The starting design was an antibody Fv directed against a peptidylprolyl isomerase from Oceanospirillaceae. Residues are numbered sequentially along each chain, rather than by an antibody scheme. All structures and binding effects were computed, and none was measured.

Target sequence: MSTIALHHILLKSPLLADDVMKELSLGADFGEMAAEYSACPSAKHQGFAGYHHSDQLPANLLEALYSHEQDSPYCGPVKTGFGFHIIKVVDKPERPMLVDE

Starting design: VH: QVQLVQSGAEVKKPGASVKVSCETSGYTFTSQYLSWVRQAPGHGLEWMGWINPSDGETNYAQKLQGRVTMTTDTSTSTAYMELRSLRSDDTAVYYCARGNSLIGYFDYWGQGTLVTVSS VL: DIQMTQSPSSVSASVGDRVTITCRASQGIRSILAWFQHKPGKAPKLLIYAADLLQSGVPSRFSGSGSGTDFTLTISSLQPEDFATYYCQQLYSEPYTFGQGTRLEIK

Predicted starting complex, target first:
């Protein structure tokens, strides 16, 4: 279990999420993209949505972070019950050792 | 189950202070912002400020700056709001509300604490 | 500060009616708006976030629309438990201001 500094852009459309992801890949500033497009109040804070314990995140969002490859600073889009998330990976969380029963 | 339980009603005289508590359970206390919101009789809801329990950072509504202090105690998962130099127009129900840090909106609220300021 | 103005201030309606409540922001807030239901003696309840997304556990007769400055909450078929005061709130910029509220009374 770890604490993650969450930086994200919340989007309501998969098409818009793909477009924002594309702009980021072409060098757009994450904070500006968050301010422009995010539906989360963290948009005013360049996407910074505070610190989260890993066990409090939606499982598919956490799995996307664990599986994220280091060739891009951005993870996503990830669909949750809230919409589509693009995450800026500052420190990749380590996958905890699984304990089989 | 996320739950926010507030301290009981208070009656104060003008010039006094009040400190309302909000005890949280069912989530990691330091992972979410908390806001305080009040409602005066016959009026709508008024946002007072937020606190980040992870580092104690606060942001107060400008009209309350200098009179309000928001704090937390992580060992008891409890947030506090203190309002000083009370006036009769501070009579209100005071709510704590969790800012869901994943989506930013206020998804869980305390039951409210009535503070009555009268001479 | 961003001012939020709701209309109407109150409305009386019958069970089964379609009810529409509007909210106007004094400046653009994109879609960073929430709707709350507030009953006397209870905490406010989040209904809609991001202007048009339904909170988990909220009946589908509630819906939201709008972006920019003009927003609408709609109850498609009013139920007896829906009489309450409804508030919009912008979370675009601190202070996170609320509308003055719309009181819904069932006749």
């Amino acid at each position: 279990m770890s604490t993650i500094a969450l930086h994200h852009i919340l989007l309501k459309s998969p098409l818009l999420a793909d477009d924002v992801m594309k702009e980021l890949s072409l060098g757009a500033d994450f904070g500006e993209m968050a301010a422009e497009y995010s539906a989360c109040p963290s948009a005013k804070h360049q996407g910074f949505a505070g610190y989260h314990h890993s066990d409090q995140l939606p499982a598919n969002l956490l799995e996307a972070l664990y599986s994220h490859e280091q060739d891009s600073p951005y993870c996503g889009p990830v669909k949750t019950g809230f919409g589509f998330h693009i995450i800026k990976v500052v420190d990749k969380p380590e996958r905890p050792m699984l304990v089989d029963e | 189950q996320v739950q926010l339980v507030q301290s009981g009603a208070e009656v104060k005289k003008p010039g006094a202070s009040v400190k309302v508590s909000c005890e949280t359970s069912g989530y990691t206390f330091t992972s979410q912002y908390l806001s305080w919101v009040r409602q005066a009789p016959g009026h709508g809801l008024e946002w007072m400020g937020w606190i980040n329990p992870s580092d104690g950072e606060t942001n107060y509504a400008q009209k309350l700056q200098g009179r309000v202090t928001m704090t937390t105690d992580t060992s008891t998962s409890t947030a506090y709001m203190e309002l000083r130099s009370l006036r009769s127009d501070d009579t209100a129900v005071y709510y704590c509300a969790r800012g869901n840090s994943l989506i930013g909106y206020f998804d869980y609220w305390g039951q409210g604490t009535l503070v009555t300021v009268s001479s | 500060d961003i001012q939020m103005t709701q209309s109407p201030s109150s409305v009386s309606a019958s069970v089964g009616d379609r009810v529409t409540i509007t909210c106007r922001a004094s400046q653009g807030i994109r879609s960073i708006l929430a709707w709350f239901q507030h009953k006397p003696g209870k905490a406010p309840k989040l209904l809609i976030y991001a202007a048009d997304l339904l909170q988990s556990g909220v009946p589908s007769r509630f819906s939201g629309s709008g972006s920019g400055t003009d927003f609408t909450l709609t109850i498609s078929s009013l139920q007896p438990e829906d009489f309450a005061t409804y508030y919009c709130q912008q979370l675009y910029s601190e202070p996170y201001t609320f509308g003055q509220g719309t009181r819904l009374e069932i006749k």

The Fv sat with its third heavy-chain loop, CDR-H3, against a largely hydrophobic patch. Heavy-chain L102 lay against target P58, F82 and H85, and heavy-chain I103 against target L10 and F82. Target P41 was surrounded by heavy-chain Y105 and light-chain I32 and L91. Among the polar contacts, light-chain R30 hydrogen-bonded to the target backbone at A35, E36 and S38, and light-chain D52 formed a salt bridge with target K12. This design served as the first lead.

## Step 1: CDR-H3 and L2

One would expect the variant with heavy-chain G104S and light-chain L53F to bind far more weakly than the starting design. The glycine had grazed target C40 and P41, and the leucine had rested against target K12. Both substitutions added bulk, but the variant could not be placed reliably, so crowding remained a conjecture.

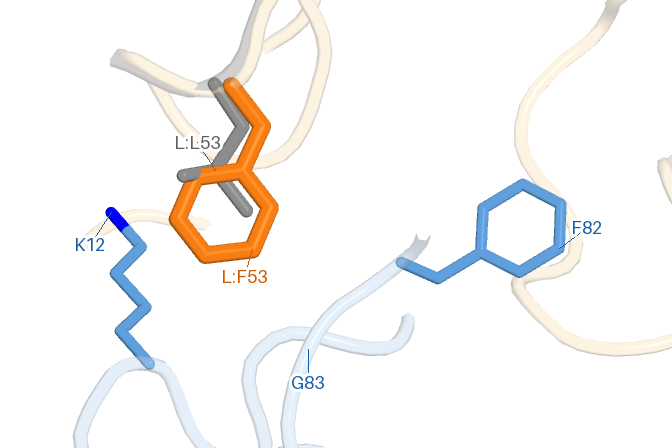
Light-chain L53F near target K12, F82 and G83, with the old side chain gray, the new one orange and target residues blue. Each close-up shows one of several predicted models, with close polar atoms joined by dashes; only those that persist from model to model count as bonds in the text.

## Step 2: CDR-H3, L2 and L3

With heavy-chain G104D and light-chain D52G+L53M+L91Y, binding was predicted to be severely compromised, and no dependable complex emerged. D52G removed the charge that had paired with target K12, a plausible cost, while G104D and L91Y enlarged two residues beside target P41.

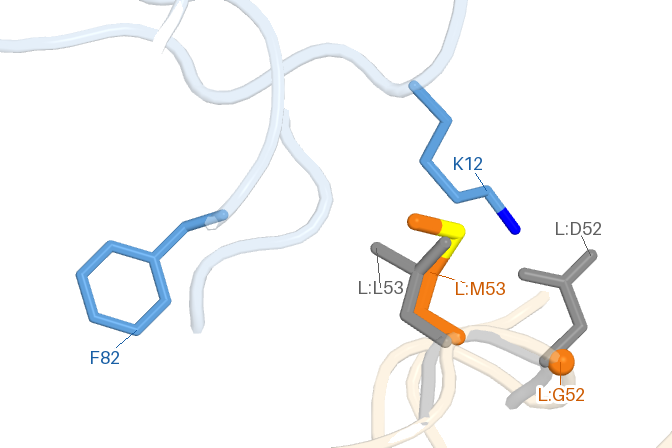
Light-chain D52G+L53M, laid onto the earlier pose, near target K12 and F82.

## Step 3: CDR-H1, L1 and L3

For heavy-chain Q32S+Y33S and light-chain I32L+Y92H, the computed verdict was strongly favorable, and the variant became the current lead. Light-chain L32 covered target A39, C40 and P41 as the isoleucine had, and light-chain H92, like the tyrosine, only brushed target K44. Neither new serine engaged the target steadily, although heavy-chain Y33 had skimmed target F48 and G50. The unchanged light-chain S93 gained packing against target K44. These modest differences did not explain so large a gain.

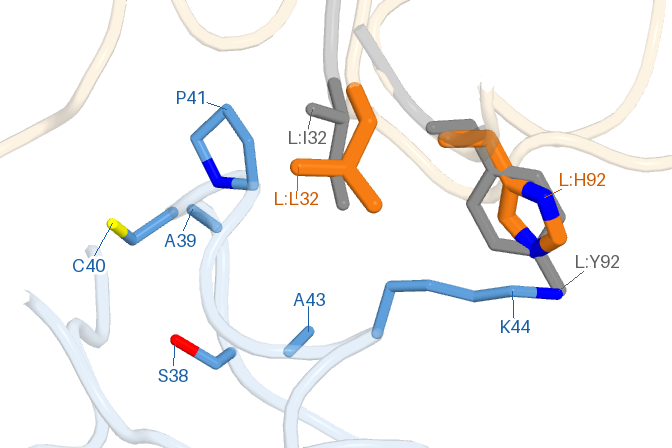
Light-chain I32L+Y92H beside target A39, C40, P41 and K44.

## Step 4: CDR-H1, H3, L2 and the framework

With heavy-chain S31V+I103M and light-chain Y49Q+A50F, the modelled hold on the target loosened sharply. Heavy-chain I103 and light-chain Y49 had both leaned on target F82, and the backbone of light-chain A50 had bonded to target K12. Less aromatic packing on one side and a bulky ring on the other may have been responsible, but the variant's placement was uncertain.

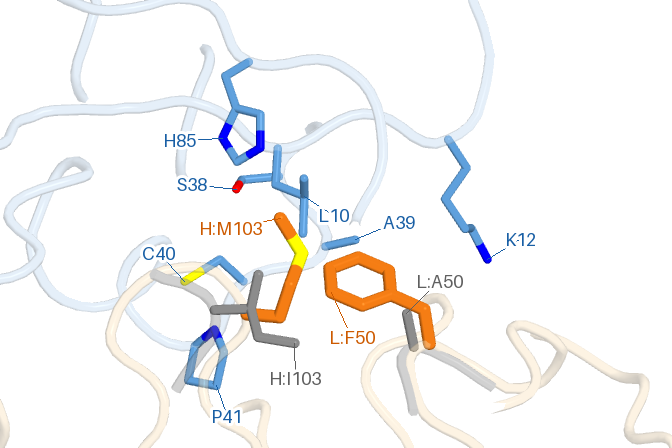
Heavy-chain I103M and light-chain A50F, laid onto the earlier pose, near target L10, K12, C40 and H85.

## Step 5: CDR-H3 and the light-chain loops

Heavy-chain G104N with light-chain R30T+D52S+S93F amounted to a large predicted setback, without a trustworthy structure. Threonine was probably too short to reach the target backbone as arginine had, and serine could not replace the salt bridge to target K12. S93F also put a large ring where a small side chain had met target K44.

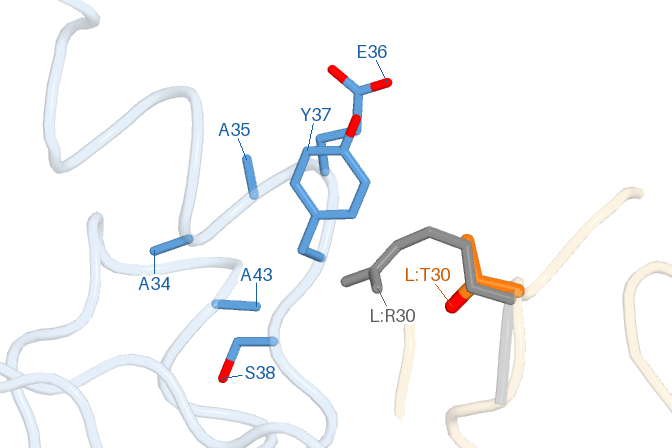
Light-chain R30T, superimposed on the earlier pose, near target A35, E36 and S38.

## Step 6: CDR-H1, H3 and L1

The variant with heavy-chain S31G+S101I+G104S and light-chain R30K was expected to bind more weakly than the current lead. Heavy-chain I101 added packing against target H52 and Q56, and heavy-chain S104 against target P41. The lysine stayed against target E36 but made none of arginine's backbone hydrogen bonds, suggesting that positive charge alone could not replace a guanidinium group with its several donors. Heavy-chain T28 and light-chain L53 also lost their packing.

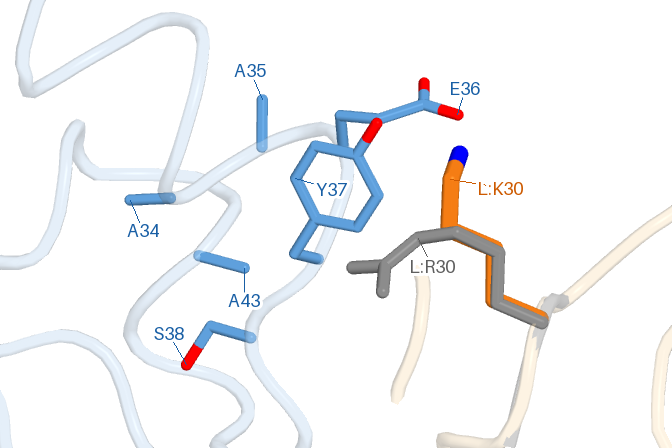
Light-chain R30K beside target A35, E36, Y37 and S38.

## Step 7: CDR-H3 and L2

Heavy-chain I103F with light-chain Q55L was predicted to improve binding, and both substitutions were carried into the current lead. The phenylalanine kept contact with target F82 but gave up target L10, while the new leucine lightly touched F82. Light-chain Y49 gained a hydrogen bond to the backbone of that same target residue. Heavy-chain S101 now bonded to target H52 through its side chain instead of its backbone, and heavy-chain L102 lost its backbone bond to target H8. A more aromatic, nonpolar setting for target F82 may have outweighed the losses, although neither substitution was tested alone.

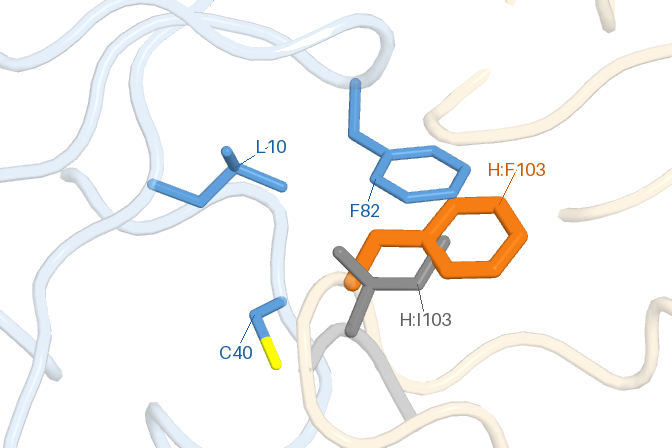
Heavy-chain I103F among target L10, C40 and F82.

## Step 8: CDR-H3 and L1

For heavy-chain L102T and light-chain R30F, the predicted verdict was strongly unfavorable, and the binding geometry was unresolved. Threonine offered less hydrophobic surface than the leucine that had covered target P58 and F82, and the phenylalanine side chain could not donate arginine's hydrogen bonds. Either loss could have contributed.

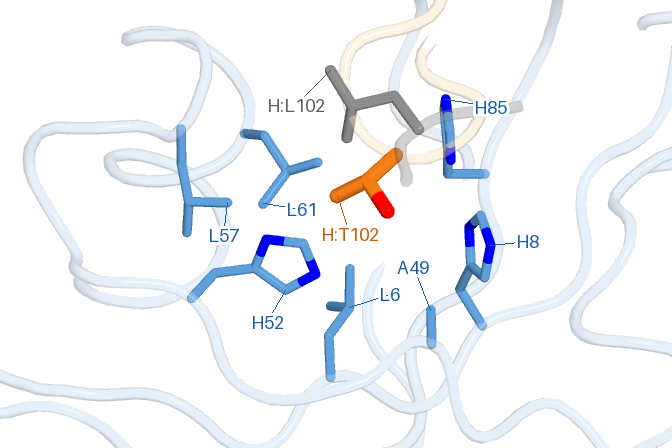
Heavy-chain L102T near target L6, H8, H52, L61 and H85.

## Step 9: CDR-L1 and L2

With light-chain R30Q+L53F, the computed grip weakened greatly, leaving no convincing pose. Glutamine, shorter than arginine and uncharged, may have been unable to span the target backbone from A35 to S38. However, L53F, beside target K12, had also featured in step 1 and may have shared the blame.

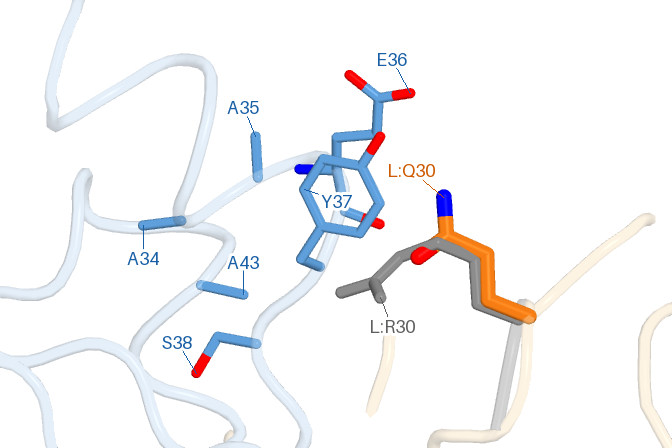
Light-chain R30Q, laid onto the earlier pose, near target A35, E36 and S38.

## Step 10: CDR-L3

Light-chain S93W+E94T was a major setback in the prediction. Despite its size, the tryptophan found no stable contact, whereas serine had packed against target K44. The threonine merely grazed that lysine and lost glutamate's hydrogen bond to target H45. Light-chain R30 also lost its bond to target A35 and its packing against E36, suggesting that the disturbance spread to the neighboring loop.

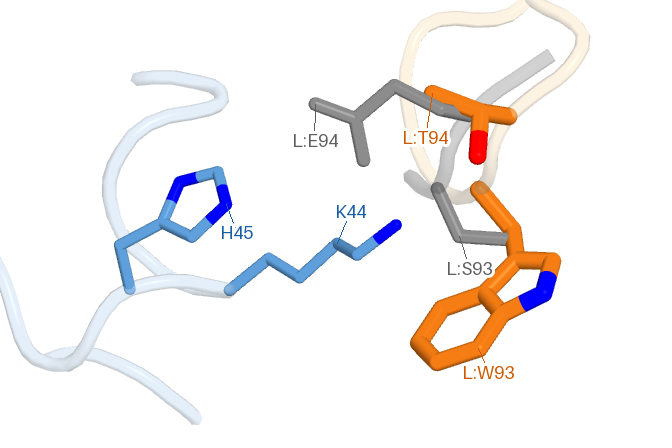
Light-chain S93W+E94T beside target K44 and H45.

## Step 11: The heavy-chain loops

One would expect heavy-chain S31L+S54Q+F103M+G104H to bind much more weakly than the current lead. Yet the leucine packed against target Y51, H52 and H53, the glutamine against Y51, and the histidine against C40, P41 and A49, also bonding to the backbone of the last. The methionine still met target F82. Heavy-chain T28 lost its packing against target Q56, and heavy-chain S101 reverted to a backbone bond with target H52. The contacts did not readily explain the decline.

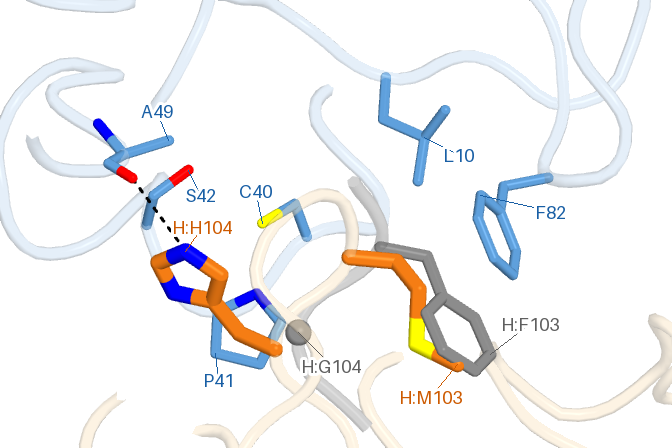
Heavy-chain F103M+G104H among target C40, P41, A49 and F82.

## Step 12: CDR-H1, H3 and L1

With heavy-chain T28H+F103A+Y105E and light-chain S31Y, modelled binding was badly compromised, and no reliable arrangement was found. The rings of heavy-chain F103 and Y105 had covered target F82 and P41, respectively. Replacing them with a methyl group and an acidic side chain probably removed useful nonpolar packing.

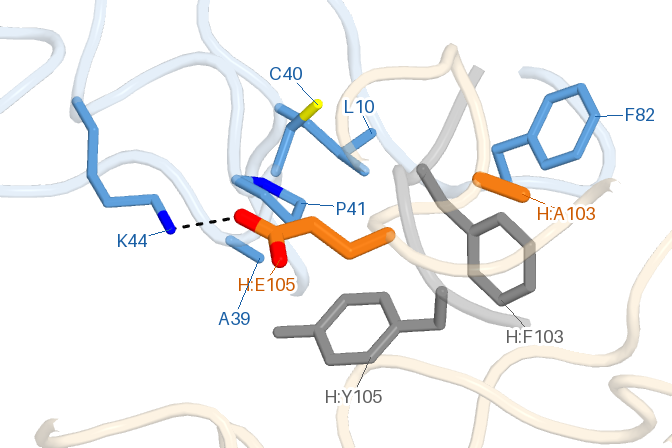
Heavy-chain F103A+Y105E near target L10, A39, P41 and F82.

## Step 13: The light-chain loops

The computed verdict on light-chain R30Y+L32G+L53I+E94Q was highly unfavorable, and the Fv adopted a different pose. The tyrosine lay against target K12, S13 and P14, the glycine near G81 and the isoleucine against K79, while the glutamine had no lasting partner. Removing several anchors together presumably left the earlier orientation unsupported.

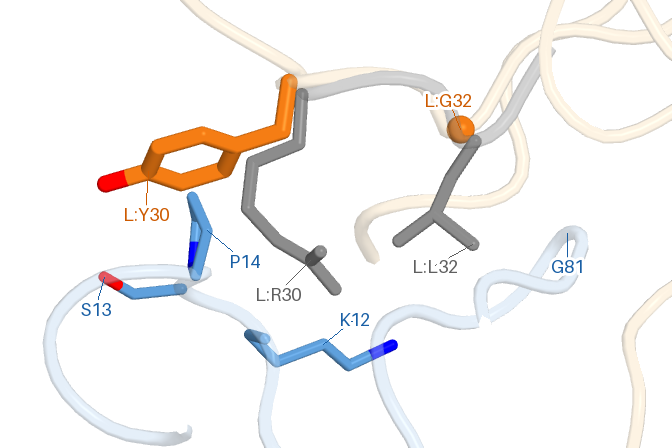
Light-chain R30Y+L32G near target K12, S13, P14 and G81, with the old binder laid onto the variant's pose.

## Step 14: CDR-H1, H3, L1 and L3

With heavy-chain S31A+F103Y and light-chain R30L+L91A, the predicted hold slackened greatly, and the complex was poorly defined. R30L removed the hydrogen-bond donors facing the target backbone, and L91A shortened a side chain that had flanked target P41. Those likely costs obscured any effect of the hydroxyl added by F103Y.

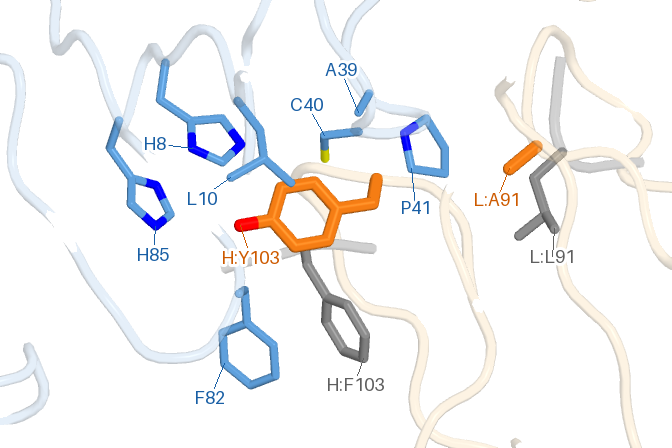
Heavy-chain F103Y and light-chain L91A, superimposed on the earlier pose, near target L10, P41 and F82.

## Step 15: CDR-H3 and L2

Heavy-chain Y105S with light-chain L55P was a severe predicted setback and gave no credible pose. The tyrosine had bonded to the backbone of target A39 and rested against P41, roles probably beyond serine's reach. The leucine had only brushed target F82, but proline may have distorted its loop.

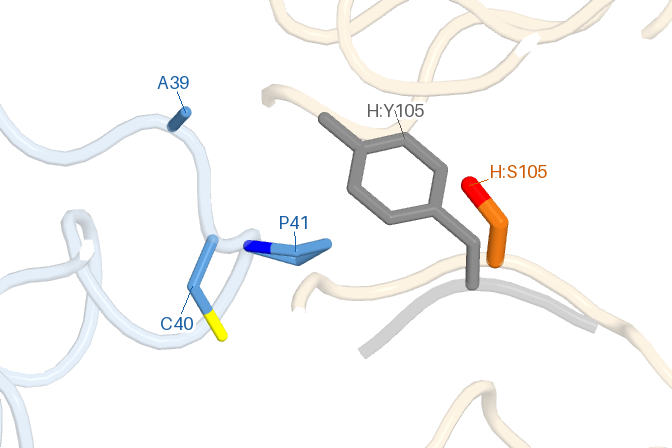
Heavy-chain Y105S, laid onto the earlier pose, near target A39, C40 and P41.

## The resulting design and the target's preferences

The best design overall came from step 7 and carried heavy-chain Q32S+Y33S+I103F and light-chain I32L+Q55L+Y92H. It had a confidently modelled interface and was predicted to bind far better than the start.

Final design: VH: QVQLVQSGAEVKKPGASVKVSCETSGYTFTSSSLSWVRQAPGHGLEWMGWINPSDGETNYAQKLQGRVTMTTDTSTSTAYMELRSLRSDDTAVYYCARGNSLFGYFDYWGQGTLVTVSS VL: DIQMTQSPSSVSASVGDRVTITCRASQGIRSLLAWFQHKPGKAPKLLIYAADLLLSGVPSRFSGSGSGTDFTLTISSLQPEDFATYYCQQLHSEPYTFGQGTRLEIK

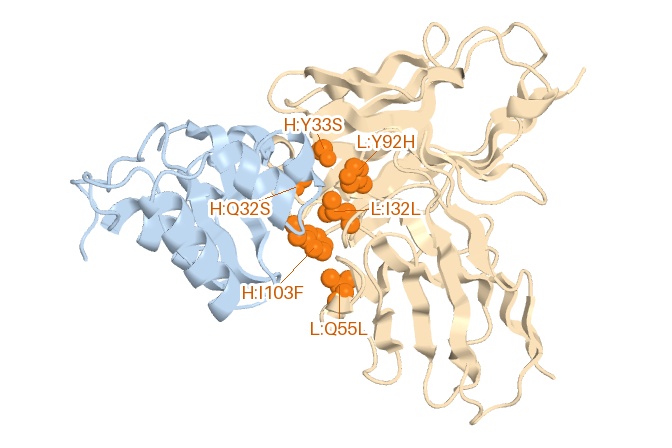
The whole final complex, with the target pale blue, the binder pale orange and side chains that differ from the start as orange spheres.

Because every step combined substitutions, preferences at single positions remained inferences. The predictions favored nonpolar side chains around two target residues. Target F82 was served by leucine at heavy-chain 102 and aromatic rings at heavy-chain 103 and light-chain 49. Target P41 was served by tyrosine at heavy-chain 105 and leucines at light-chain 32 and 91.

Around these patches, the favored design kept light-chain R30 for the target backbone at A35, E36 and S38, and the acidic light-chain D52 with the aliphatic L53 for target K12. The small light-chain S93 and acidic E94 met target K44 and H45, while heavy-chain T28 and S101 met target Q56 and H52.

Every variant that replaced light-chain R30 or L53, or heavy-chain G104 or Y105, fared worse, even when new contacts appeared. The predictions therefore favored preserving those residues, avoiding small or polar replacements in the hydrophobic patches, and refining the existing packing with similarly nonpolar side chains.